The binder covers a face of the Bacillaceae ribosomal protein bL25 made of several β-strands, their adjoining loops and a short, arginine-rich helix. It is a helical minibinder of 72 residues and meets this surface mainly through its first helix. The structures and binding effects described here come from computation, not from measurement.

Target sequence: MAAVVLEAKERTDRKHSTTRRIRLQGNIPGILYGKNIENKMIFVNGSDFQKTIREAGRHSLITLKLNGEEYSVLLRDVQRDSLRGNILHVDFQAVDMSTEVDIDVDIRFIGEAAGVKDGGVLQQNLHQLSIRVLPANIPPSIDIDISHLQIGDTITVGDIKTDGKYEINHEPSEVIATILPPQQEEEIHSGEQQEPGRPDAEEGRETTPDA

Starting binder: GEEEEEIERLKIELTALMMKLADHLEDLVEEIKEYEESGSPEGLAFVLDAAVFFYNTAYQVYEKAEELRRAQ

The predicted pose of the binder on its target:
Amino acid sequence: MAAVVLEAKERTDRKHSTTRRIRLQGNIPGILYGKNIENKMIFVNGSDFQKTIREAGRHSLITLKLNGEEYSVLLRDVQRDSLRGNILHVDFQAVDMSTEVDIDVDIRFIGEAAGVKDGGVLQQNLHQLSIRVLPANIPPSIDIDISHLQIGDTITVGDIKTDGKYEINHEPSEVIATILPPQQEEEIHSGEQQEPGRPDAEEGRETTPDA
Amino acid sequence: GEEEEEIERLKIELTALMMKLADHLEDLVEEIKEYEESGSPEGLAFVLDAAVFFYNTAYQVYEKAEELRRAQ
Repeated sequence: MAAVVLEAKERTDRKHSTTRRIRLQGNIPGILYGKNIENKMIFVNGSDFQKTIREAGRHSLITLKLNGEEYSVLLRDVQRDSLRGNILHVDFQAVDMSTEVDIDVDIRFIGEAAGVKDGGVLQQNLHQLSIRVLPANIPPSIDIDISHLQIGDTITVGDIKTDGKYEINHEPSEVIATILPPQQEEEIHSGEQQEPGRPDAEEGRETTPDA
Repeated sequence: GEEEEEIERLKIELTALMMKLADHLEDLVEEIKEYEESGSPEGLAFVLDAAVFFYNTAYQVYEKAEELRRAQ
């Protein structure tokens, strides 16, 4: 676990610390919330934030320094302007190291499926796995070996081998990926390789509400 | 009890969403002001983008409030 530190400042006068003014100064507005703290409106330096994420990863614990105190936080959301590409807002949740948290962790496929070598197509249905875990035990990814999958095979959540450090918040029958038959093409080309499915990280844009 | 802790968690999350909503409202108001001055298609696109973030956050407030109502 990397002890990555990020400085933050509280926004104490909203008339003088508008989100636009914060961003013009190279900072990112955000919020800090959690059980044993008062919720706070904050900002962080944009360059420092990017450096922190690069070093710690998006799913790792961050030490947030605010008002002379240190908080262990998880980065819960990053919102990006889809047009300008800049970061608009960040959400930090303060966590208790002795209490399990729910978090979505990327699924990473290891190896190349035998079915894909035979011309099949990998269809990934689940890109992240919701787990319940102590903050110190958050894995950087959920690695799944798919090298044995043939055309027509399906891999489900129940097929994941865990080390017992976290609990999976999905039904075991939930499908992760399927190897589909080739789509009306020529004979399978020998030597074709497929990289492991890239996890889809959400863009910084907020999702639309469910209807 | 466990129900009381869930209610407290929901209240914390609702308040956090409301604070985030205030930030997005501020952004939307500023994009509207800039569009009034420019009238450009780009300015309108920025208004729409800000409106989406505001709408999505407002919906999250609604969902959390409903969840809290059911837990009480």

Each design is made from the best so far, the incumbent, and is compared with it. Substitutions always refer to the binder.

Upon E26→Q and Q60→K, the complex is predicted to form about as readily as with the starting binder. In helix 1, glutamine keeps the glutamate's hydrogen bond to the backbone of target T19, while the helix 2 lysine only grazes target D77. Neither substitution is kept.

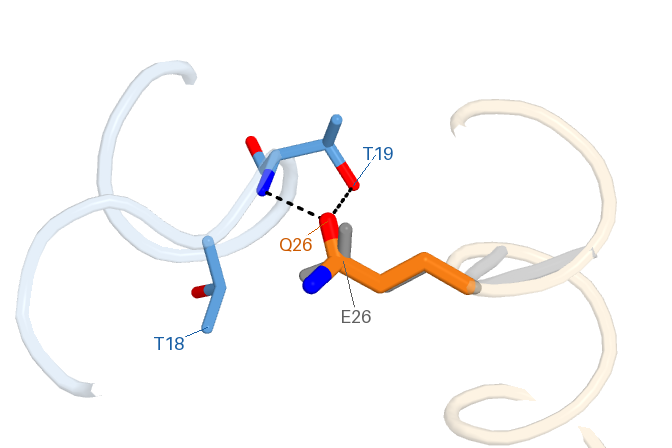
E26→Q beside target T18 and T19, with the old side chain in gray, the new one in orange and target residues in blue. These views use one predicted model apiece and draw its polar contacts as dashes; some don't hold up in repeat predictions, and the text doesn't count them.

Given K20→G and N56→Q, the design is expected to fall short of the incumbent in binding. Glycine gives up the lysine's salt bridges to target D77 and D91 and its packing against H89, and may also loosen helix 1. Position 56 loses contact with target P209, so the cost could be shared.

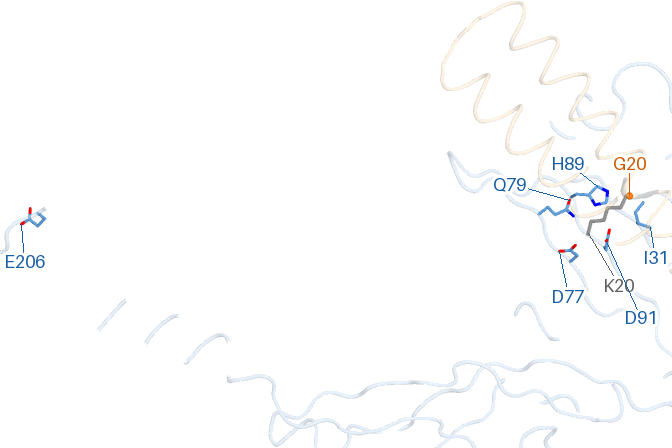
K20→G with target I31, D77, H89 and D91.

Should D23→Y and E31→Q be made, predicted recognition of the target deteriorates. Tyrosine reaches target P29 and hydrogen-bonds to R23 and the L88 backbone, but forfeits the aspartate's salt bridge to R11. Glutamine likewise drops a bridge to target R84. The new contacts apparently do not repay the lost charge pairs.

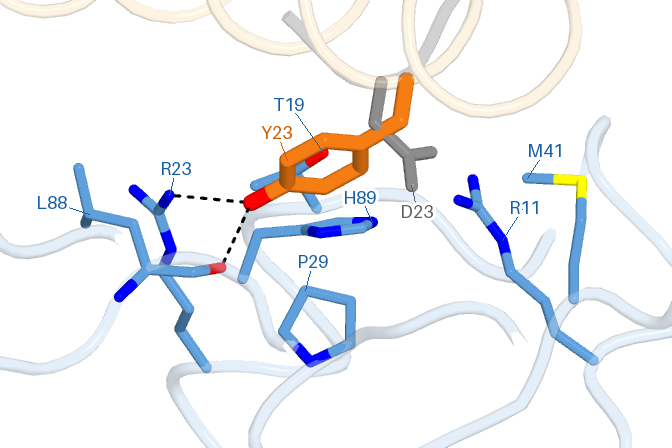
D23→Y with target R11, T19, R23, P29, L88 and H89.

By the model's reckoning, the K20→N, F46→L design is a weaker binder than the incumbent. Asparagine hydrogen-bonds to target H89 and D91 but has no charge to offer the acidic pair. In helix 2, leucine holds target L83 and lets go of R84. Two setbacks involving position 20 now suggest that its charge matters.

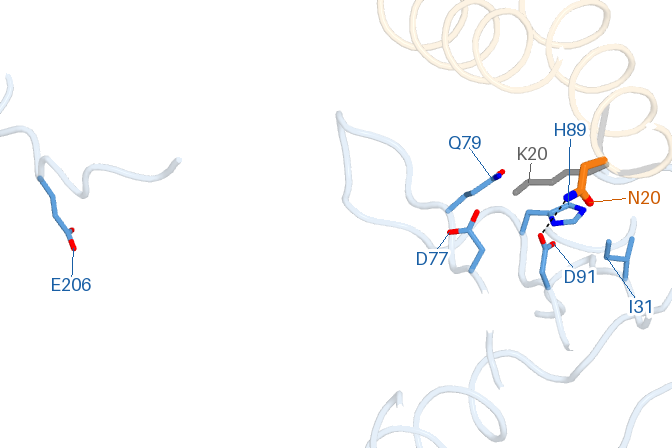
K20→N with target I31, D77, H89 and D91.

Together, I12→L and A16→I are expected to weaken the complex greatly. The original isoleucine lies along target Y33, G34 and K35, with a backbone hydrogen bond to N39, whereas leucine merely brushes Y33 and N39. The larger residue 16 adds contact with target I31, seemingly too little to compensate.

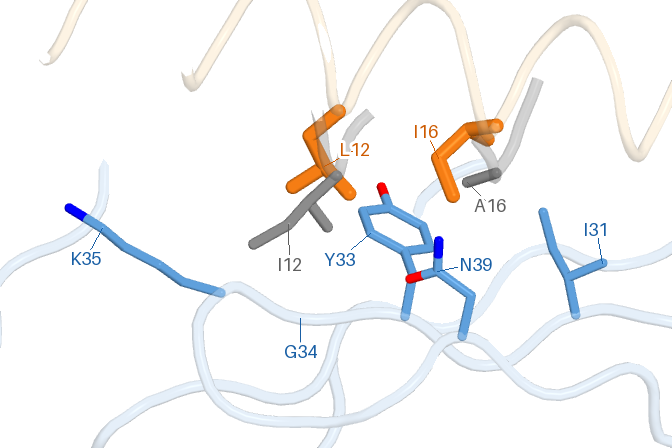
I12→L and A16→I with target I31, Y33, G34, K35 and N39.

Upon I12→L and F46→Y, the complex is predicted to form less readily. Tyrosine preserves the phenylalanine's contacts with target L83 and R84, but leucine retains only G34. The likelier cause is therefore position 12, where the β-branched shape of isoleucine seems to fit better.

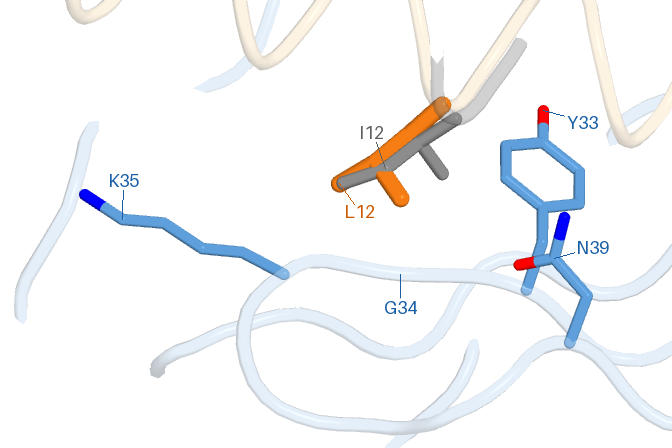
I12→L with target Y33, G34, K35 and N39.

Given E13→R and A16→E, the design is expected to bind far less well than the incumbent. Residue 13 loses its faint contact with target Y33. Glutamate 16 hydrogen-bonds to that tyrosine but brings a negative charge close to target D91, and binder I12 loses its hold on target G34 and N39. Repulsion plausibly unsettles this part of the helix.

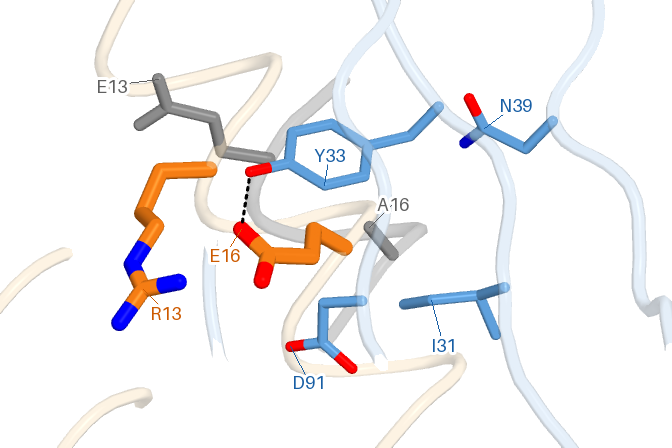
A16→E and E13→R with target I31, Y33, N39 and D91.

Should F46→V and Q60→R be made, predicted recognition continues essentially unaltered. Valine gives up target R84 and scarcely reaches L83, while arginine gains a salt bridge to target D77. The effects may cancel, or both may be small. The starting binder remains the incumbent.

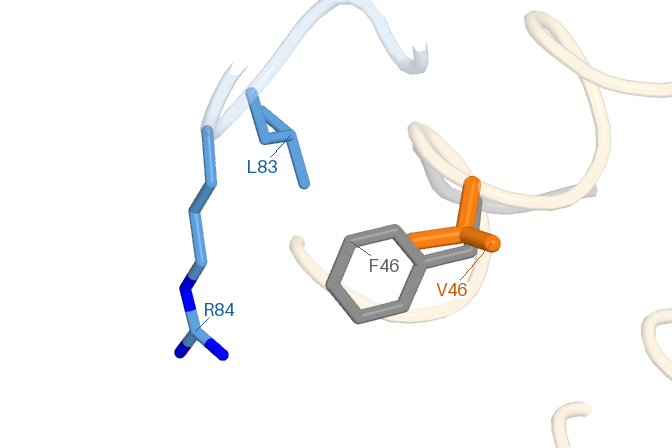
F46→V with target L83 and R84.

By the model's reckoning, the H24→F, E30→D design is a stronger binder than the incumbent. Histidine offered a hydrogen bond to target Q79, whereas phenylalanine rests against Q79, L88 and H89. The shorter acid at position 30 loses its salt bridge to target R20, so the new nonpolar packing is the likelier source of the gain. Both substitutions are carried forward.

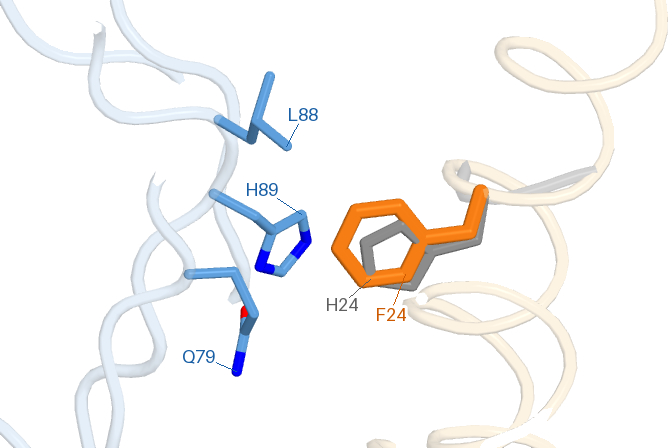
H24→F with target Q79, L88 and H89.

The pair F24→Y and D27→S is expected to weaken the complex severely. Tyrosine hydrogen-bonds to target Q79 but leaves L88. Serine replaces a salt bridge to target R23 with a hydrogen bond and loses the bond to T19. Either change could be responsible.

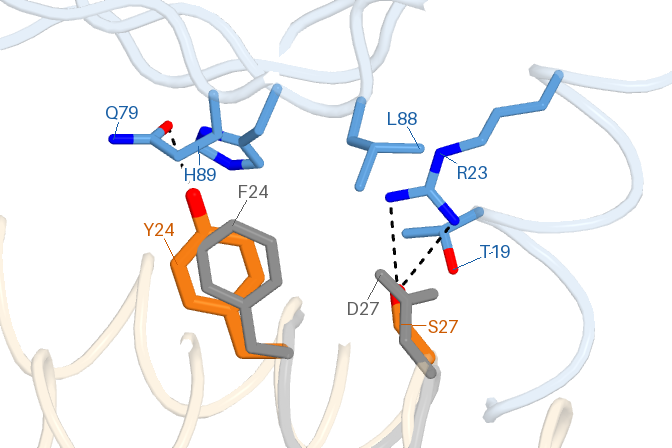
F24→Y and D27→S with target T19, R23, Q79, L88 and H89.

Upon D23→F and F24→Y, the complex is predicted to form far less readily. Phenylalanine 23 leans on target R11 and M41 without the aspartate's polar bonds, and tyrosine 24 keeps only H89. The whole binder shifts, losing its bonds to target K35 and N39, which suggests that the adjacent rings cannot be accommodated in the previous pose.

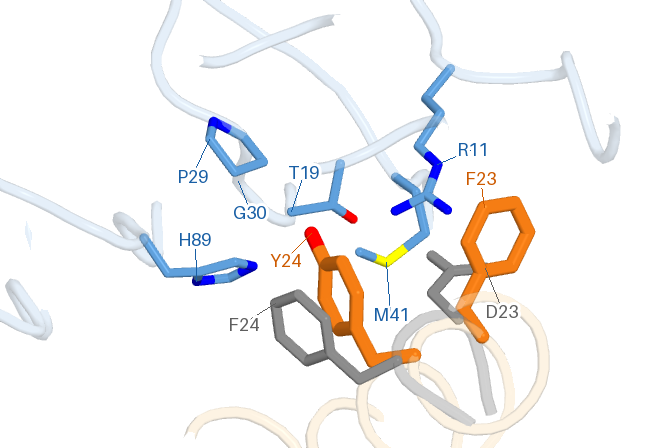
D23→F and F24→Y with target R11, T19, M41 and H89, the old binder laid onto the new pose.

Given T15→H and D23→Q, the design is expected to surpass the incumbent in binding. Histidine rests against and hydrogen-bonds to target N39, which threonine hardly reached. Glutamine hydrogen-bonds to target R11 and H89, and its extra length reaches M41 and the G30 backbone. Binder E26 takes up a salt bridge to R11, perhaps replacing the aspartate's. This design becomes the incumbent, although the credit cannot be divided.

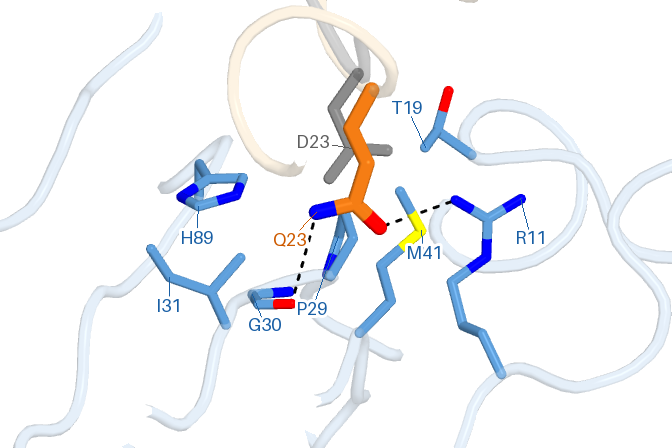
D23→Q with target R11, T19, G30, M41 and H89.

Should A16→F and E34→Q be made, predicted recognition stays much the same, and neither is kept. The ring extends from target Y33 to I31 and D91, so bulk alone is unlikely to explain the earlier losses involving position 16. Any benefit may be offset as glutamine surrenders the salt bridge to target R20 and binder I12 leaves Y33.

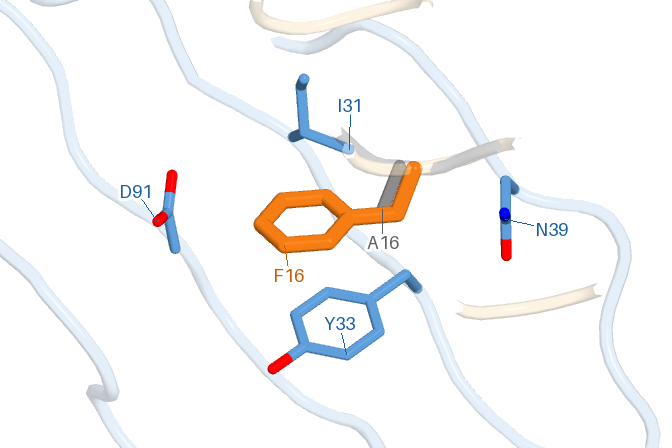
A16→F with target I31, Y33, N39 and D91.

By the model's reckoning, the Q23→D, D49→E design binds about as well as the incumbent, which stands. Aspartate exchanges target M41 and G30 for salt bridges to R11 and R14. Glutamate 49 adds contact with target L83 but still sits near the like charge of D81. The tie hints that H15 contributed to the earlier gain, though E49 could mask a loss at position 23.

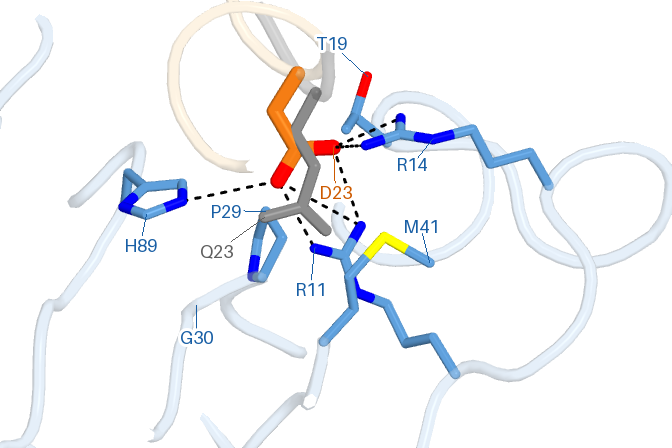
Q23→D with target R11, R14, T19, G30, M41 and H89.

Combining E34→D with F46→G is expected to leave the strength of the complex about unchanged. Aspartate keeps the salt bridge to target R20, while glycine abandons L83 and R84 entirely. The ring at position 46 thus appears to contribute little, but the pair is not adopted.

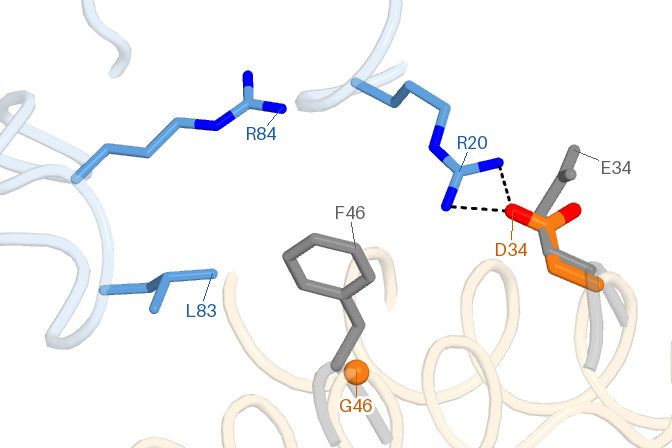
E34→D and F46→G with target R20, L83 and R84.

Upon K20→N and E34→M, the complex is predicted to form less readily. Asparagine again hydrogen-bonds to target H89 and D91 at the expense of the salt bridges to D77 and D91. Methionine touches target R20 without pairing with its charge. Because a neutral residue 34 was tolerated earlier, the missing lysine is the more probable cause.

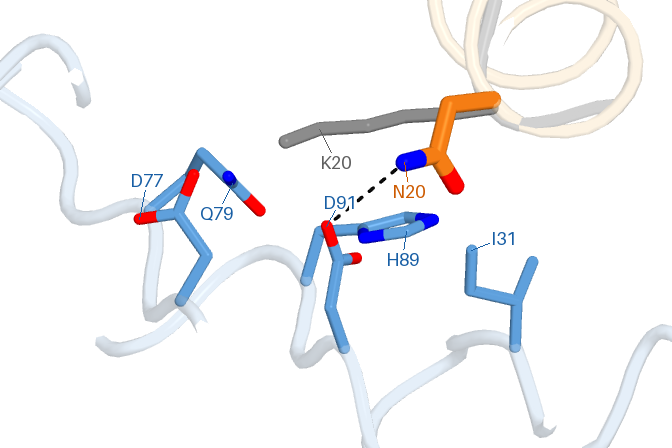
K20→N with target I31, D77, Q79, H89 and D91.

The best design overall carries T15→H, D23→Q, H24→F and E30→D. It is predicted to bind far better than the starting binder, and its interface is modelled with confidence.

Final binder: GEEEEEIERLKIELHALMMKLAQFLEDLVDEIKEYEESGSPEGLAFVLDAAVFFYNTAYQVYEKAEELRRAQ

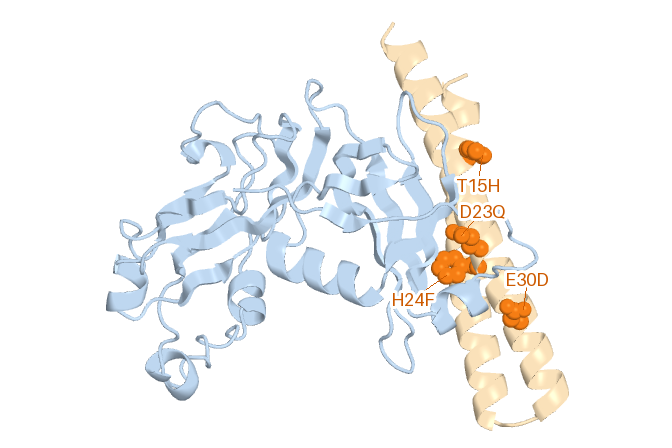
The final complex, with the target in pale blue, the binder in pale orange and the side chains that differ from the start as orange spheres.

Substitutions were always paired, so preferences at single positions remain inferences. The predictions favor an interface carried by helix 1, with isoleucine at position 12 along target Y33 to K35, histidine at 15 against target N39, and lysine at 20 between target D77 and D91. Position 23 suits a polar residue, glutamine or aspartate, that can bond to target R11 and H89. Position 24 suits phenylalanine against target Q79 and H89, and an acid at 27 complements target R23. Positions 34 and 46 appear more permissive, and position 16 can take alanine or phenylalanine.

The predictions disfavor designs that remove the positive charge at 20, place leucine at 12, or put an aromatic ring at 23 or tyrosine at 24. They also argue against an acid at 16, where it lies close to target D91.